Scientist: How does a small protein cover a greasy patch on its partner while satisfying the backbone of an exposed strand? That is the problem posed by this methyltransferase type 11 domain-containing protein from leotiomyceta, possibly represented by just one domain.

The target is MTVPNSDPTFRNYTSKQAATYAAHRLSYPAKLYETVINHHEKTGGQFNRVLDLGCGPGNATRDIAGYFEEAIGCDAGEAMIGTAREMGGKTKIGKDIVWVIGSGEKFTGLEEVGEGTLDLITVAMAVHWFDMDKFWAQVAKALKPGGTVALWTRGSTLCSFPPHPLHKSPH

The starting minibinder is MSKKYKVSLFVVPDGELSDDLIEFVKAKKEKNNNASNEYTVEEAEEYVKEVEEEVKNNPDLFWIIILQLQN

The two are predicted to dock like this:
Amino acid sequence: MTVPNSDPTFRNYTSKQAATYAAHRLSYPAKLYETVINHHEKTGGQFNRVLDLGCGPGNATRDIAGYFEEAIGCDAGEAMIGTAREMGGKTKIGKDIVWVIGSGEKFTGLEEVGEGTLDLITVAMAVHWFDMDKFWAQVAKALKPGGTVALWTRGSTLCSFPPHPLHKSPH
Amino acid sequence: MSKKYKVSLFVVPDGELSDDLIEFVKAKKEKNNNASNEYTVEEAEEYVKEVEEEVKNNPDLFWIIILQLQN
Repeated sequence: MTVPNSDPTFRNYTSKQAATYAAHRLSYPAKLYETVINHHEKTGGQFNRVLDLGCGPGNATRDIAGYFEEAIGCDAGEAMIGTAREMGGKTKIGKDIVWVIGSGEKFTGLEEVGEGTLDLITVAMAVHWFDMDKFWAQVAKALKPGGTVALWTRGSTLCSFPPHPLHKSPH
Repeated sequence: MSKKYKVSLFVVPDGELSDDLIEFVKAKKEKNNNASNEYTVEEAEEYVKEVEEEVKNNPDLFWIIILQLQN
């Protein structure tokens, strides 16, 4: 039986829980990826290198990687990257996805990324976690000319807020 | 002086939409298609905040914000 311990890393806990999380993580709709990819192509974007920030165990990264020659998944969580590496994944041309531990505020400092190298940066559900001033500074450094960043999020199913503003409510 | 982005907004359902949400999605798509917008990073961040507030109230939608660096 795994029990919490005083070690902040919880190596047994995080590795097993990361694998369970990956197995149960919901896929994003195919239409979502198509929307991002089609718009990127329509605006003249290239398909050489993509970086998925906040990738977790890499479910979205693997789905996106199939459109690109090179793909990088980046997450701050060591256990998440461990699971991502174990699961692996391939790009459009059969290269391995590169998995790195890093953050949305300084990812151009990673040797795997650098500056002026990326055609597309994706952030799935994670935009709230970053210091946005630092994030945008990094995006500007990392993108090639004509490069794209795509962010997506969904409404919370855990909140008891009123419905959508078009929903009629008494005034 | 400031970096500018061309910002595009897309909405993708995660399942069936109610009639109210269908009308909302249509209205947003029509307005977005009719606008030509370049934003500074600050303007794009403010737009993202407004979109996130709408998304928090609509759990059956994904909001996709795509920014293309302009120079």

Colleague: All structures and binding outcomes here come from computer prediction, with nothing measured. The binder's second strand pairs with the target's backbone from G147 to T153, while its side chains meet the neighbouring helices. Each trial modifies the parent, the best design so far. Substituted positions are the binder's, and the residues they contact are the target's.

Scientist: How do E to S at position 54, K to Q at 56 and F to K at 62 alter recognition?

Colleague: Predicted recognition worsens sharply, so the parent stays. No reliable binding arrangement emerges. The binder's F62, on the second strand, lay against Y28, P29, L32 and R154, whereas helical positions 54 and 56 contributed little. A charge in that largely nonpolar patch is the likely culprit, though it is not isolated.

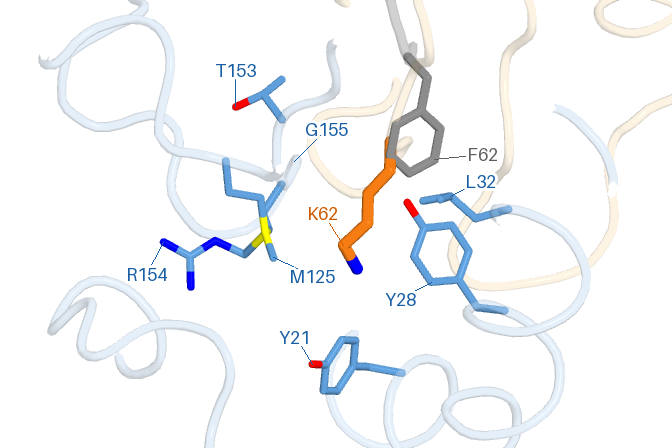
F to K at position 62 near target Y28, L32 and R154, with the old side chain gray, the new orange and target residues blue. Throughout, dashed lines are the polar contacts of just the one model drawn; the discussion ignores those that don't recur across predictions.

Scientist: Up, down or flat for K to R at position 56 with I to L at 64?

Colleague: Flat, as predicted, and neither is kept. The binder shifts, and leucine on the second strand trades L32 for V36 while retaining T35 and W152. Arginine only grazes the target, as lysine did. Both substitutions conserve chemistry, which may explain the tie.

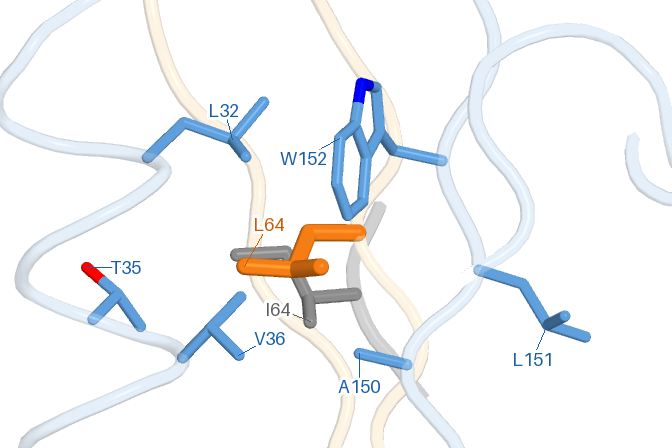
I to L at position 64, with target L32, T35, V36 and W152.

Scientist: Do Y to Q at position 5 and N to Y at 57 tighten or loosen the complex?

Colleague: They loosen the modelled complex and are dropped. Tyrosine on the first strand rested against W136; glutamine loses that contact, and the binder shifts. Neither residue at 57 engages the target steadily, so I suspect the lost aromatic packing.

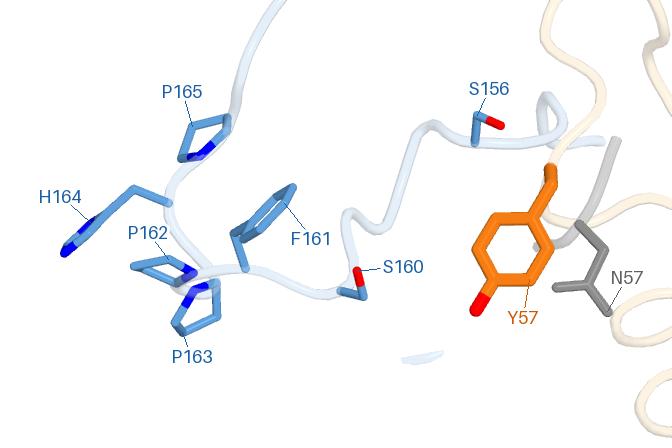
N to Y at position 57, with target S156 and S160 through P165.

Scientist: Is binding enhanced by I to L at position 66 with L to F at 67?

Colleague: No, predicted binding is essentially unaltered, and the parent stands. On the pairing strand, leucine adds T148 and A150 to its V36 and H39 contacts, while phenylalanine keeps W136 and also packs against V149 and L151. The extra contact brings no evident reward.

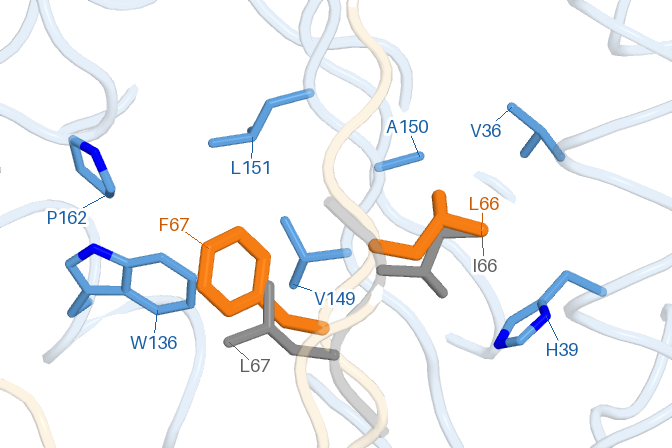
I to L at position 66 and L to F at 67, with target V36, H39, W136 and V149 through L151.

Scientist: Your verdict on E to K at position 45, E to H at 52 and N to D at 57?

Colleague: Computationally neutral, so none carries forward. All sit on the second helix. Lysine replaces glutamate's hydrogen bond to W136 with packing against M132 and W136 and a salt bridge to D133, perhaps an even trade. The other two merely brush the target.

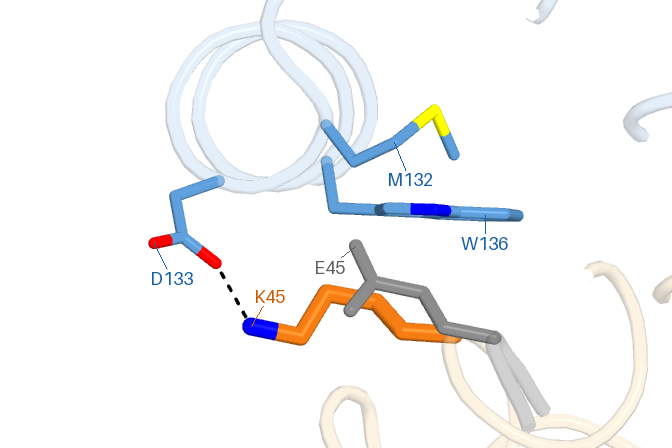
E to K at position 45, with target M132, D133 and W136.

Scientist: What happens to recognition with F to D at position 10, N to K at 57 and Q to R at 68?

Colleague: Predicted recognition is unchanged, as is the parent. Aspartate on the first strand keeps T35 but loses H39. Arginine on the second gives up a hydrogen bond to T43's backbone and reaches G146, while position 57 stays disengaged. The ring at 10 seems dispensable in this combination.

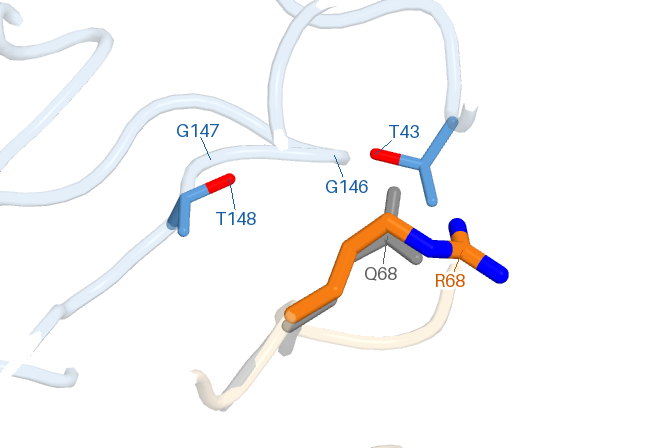
Q to R at position 68, with target T43 and G146 through T148.

Scientist: Does binding go up, down or stay flat with K to R at position 3, E to T at 54 and L to A at 67?

Colleague: The prediction is flat, so we keep the parent. The binder shifts, and arginine, in a loop, adds a hydrogen bond to A140's backbone. Position 54 remains uninvolved. Alanine preserves both the W136 contact and backbone pairing with V149, suggesting that bulk at 67 is optional.

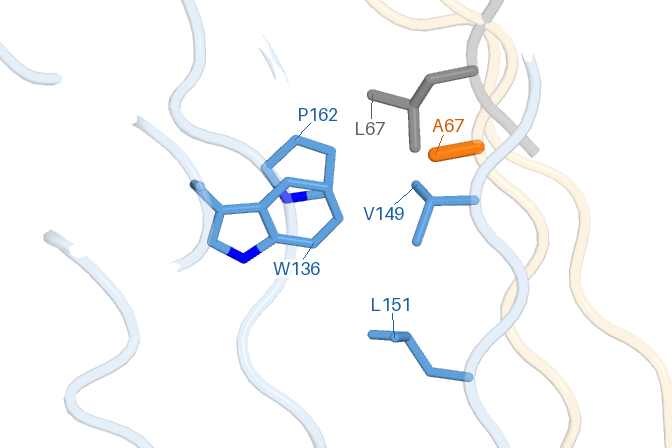
L to A at position 67, with target W136, V149 and L151.

Scientist: Is the complex tighter or looser with E to M at position 45 and L to R at 69?

Colleague: Tighter in the model, and this becomes the parent. Methionine exchanges the W136 hydrogen bond for nonpolar packing on M132 and W136. At the strand's end, arginine retains leucine's L143 and G147 contacts, hydrogen-bonds to the backbones of A140 and L143, lies along K144 and P145, and extends pairing to G146. Arginine suits exposed carbonyls, but either substitution could drive the gain.

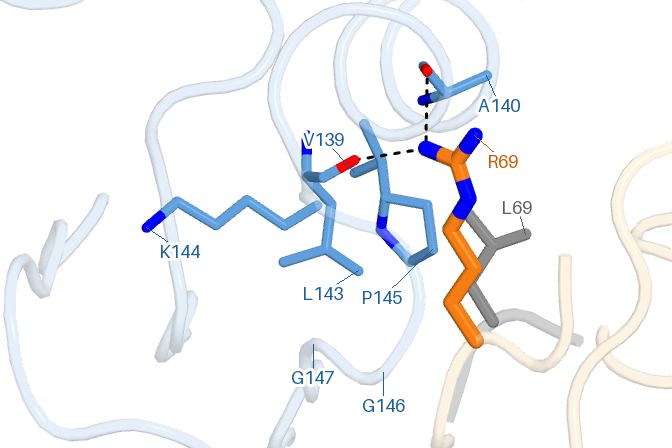
L to R at position 69, with target A140 and L143 through G147.

Scientist: Do Y to E at position 5 and R to T at 69 enhance binding?

Colleague: No, predicted binding is greatly diminished, and both are discarded. The model cannot place the binder with confidence. Glutamate removes the ring beside W136, and threonine is probably too short to reproduce arginine's hydrogen bonds. Both losses could matter.

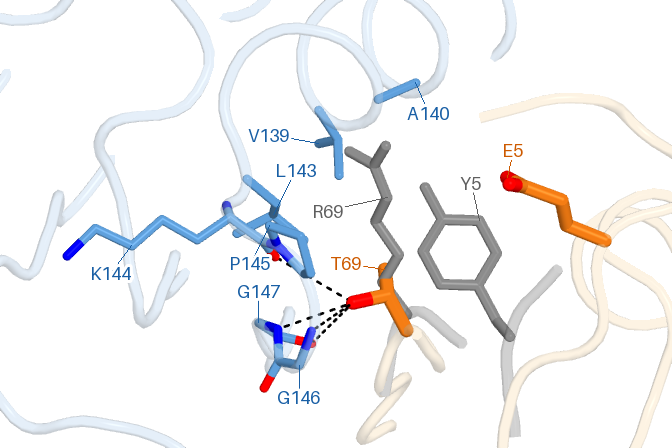
R to T at position 69 and Y to E at 5, with target A140 and L143 through G147.

Scientist: How do you judge Y to K at position 5, E to R at 52 and F to H at 62?

Colleague: Strongly detrimental by prediction, with no dependable complex, so the parent remains. Position 52 had no steady contact to lose. Making the residues against W136 and the P29 and L32 patch more polar plausibly removes hydrophobic packing at both places.

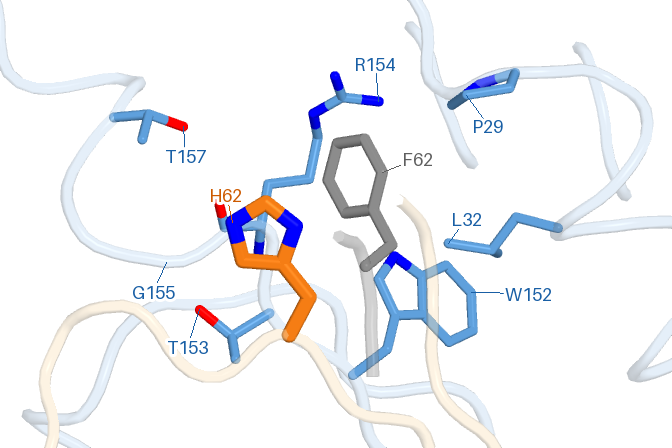
F to H at position 62, with target P29, L32, W152 and R154.

Scientist: How does recognition respond to Y to I at position 5 with F to T at 10?

Colleague: It worsens greatly in the model, and neither is retained. Isoleucine fails to hold W136, and threonine keeps T35 but loses H39. Aspartate at 10 was tolerated with the same loss, so I infer that position 5 needs more than hydrophobicity, perhaps tyrosine's reach and flat ring.

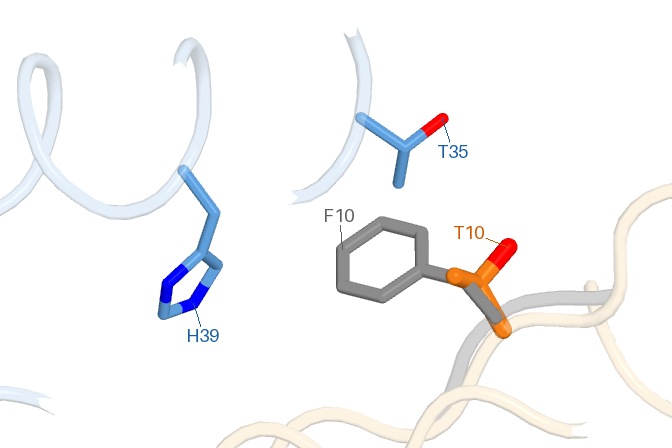
F to T at position 10, with target T35 and H39.

Scientist: Up, down or flat for S to A at position 8, N to H at 58 and I to L at 66?

Colleague: Up, computationally, giving a new parent. Leucine again adds T148 and A150. Position 8, on the first strand, skims H39 before and after, as loop position 58 does G155. Since leucine at 66 also appeared in a neutral trial, the contacts leave this gain unexplained.

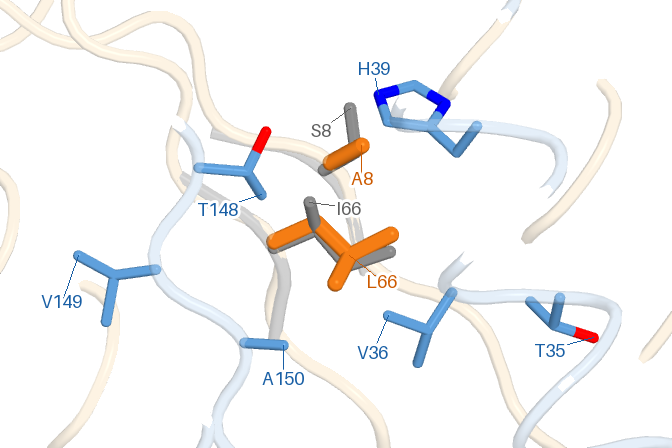
I to L at position 66 and S to A at 8, with target V36, H39, T148 and A150.

Scientist: Do V to A at position 55, L to T at 61 and F to I at 62 tighten or loosen things?

Colleague: They tighten the predicted complex, and all carry forward. Helical position 55 and loop position 61 go from glancing contacts to backbone hydrogen bonds with S156 and G155, respectively. Isoleucine trades Y28 for W152, keeping P29, L32 and R154, although the binder's V12 and D14 lose contacts. Smaller side chains may let the backbones approach while 62 stays hydrophobic, but the credit cannot be divided.

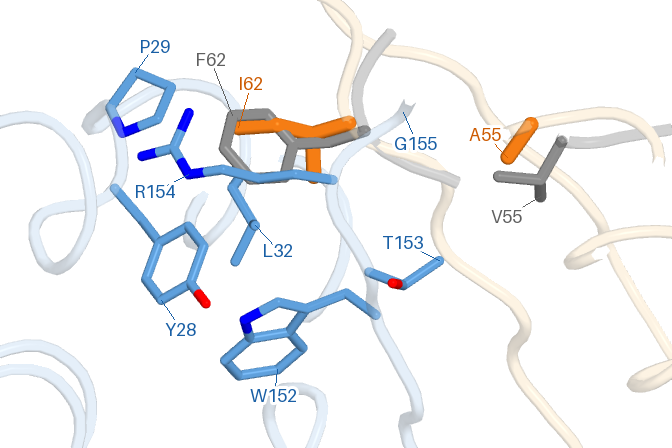
F to I at position 62 and V to A at 55, with target Y28, P29, L32 and W152 through G155.

Scientist: Is binding enhanced by E to A at position 30 with Q to R at 68?

Colleague: No, it is essentially unaltered in the prediction, and the parent holds. Position 30, on the first helix, makes no steady contact either way. Arginine keeps the hydrogen bond to T43's backbone but replaces the one to its side chain with packing, apparently at little cost.

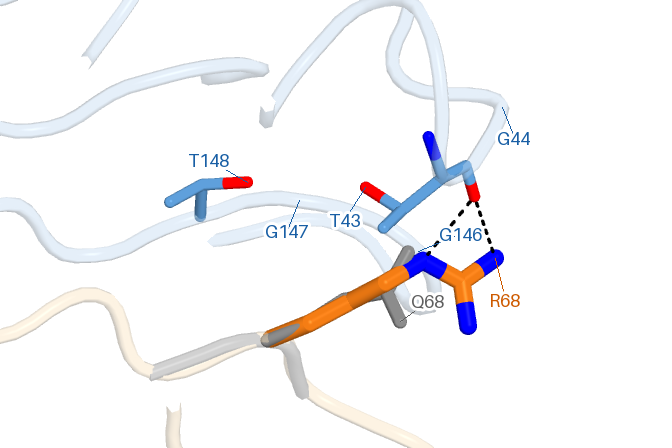
Q to R at position 68, with target T43 and G146.

Scientist: And the verdict on D to E at position 14 with Q to N at 68?

Colleague: Neutral in the model, so neither is adopted. The longer loop glutamate forms a salt bridge with R154, where aspartate only brushed K31. Asparagine keeps T43's side chain but switches its backbone partners from T43 to G146 and G147. These polar contacts may be too exposed to add much.

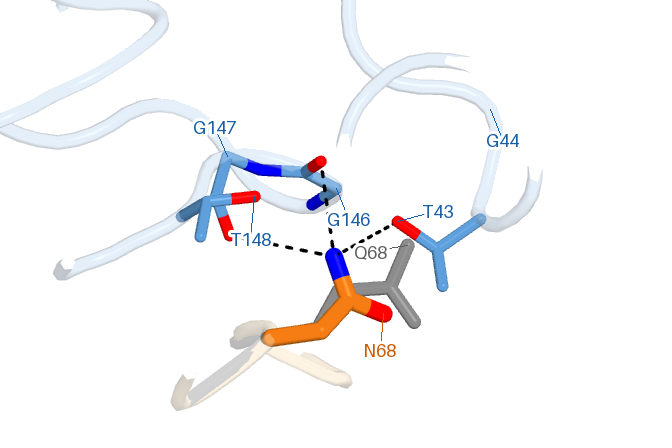
Q to N at position 68, with target T43, G146 and G147.

Scientist: Which design comes out best overall?

Colleague: The parent from trial 13, which has a confidently modelled interface and is predicted to bind far better than the start.

Its sequence is MSKKYKVALFVVPDGELSDDLIEFVKAKKEKNNNASNEYTVEEAMEYVKEVEEEAKNHPDTIWIILLQRQN

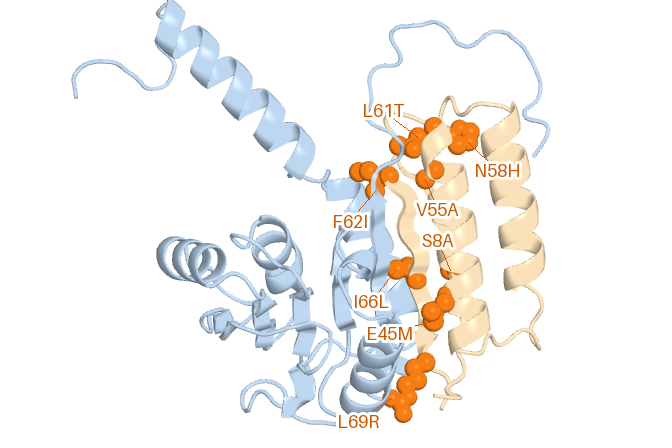
The final complex, with the target pale blue, the binder pale orange and side chains that differ from the start as orange spheres.

Scientist: So what does this target want from a binder?

Colleague: The predictions favor a strand paired along target G146 to T153, with hydrophobic binder residues at 62, 64 and 66 facing the surface around target L32, V36 and W152. They favor tyrosine at binder position 5 against target W136, methionine at 45 beside it, and arginine at 69 reaching the backbones of target A140 and L143. Smaller residues at 55 and 61 accompany further backbone bonding. Binder positions 10, 67 and 68 look more forgiving. Avoid replacing the tyrosine, putting polar residues at 62 or shortening 69 to threonine, bearing in mind that each was assessed only alongside other substitutions.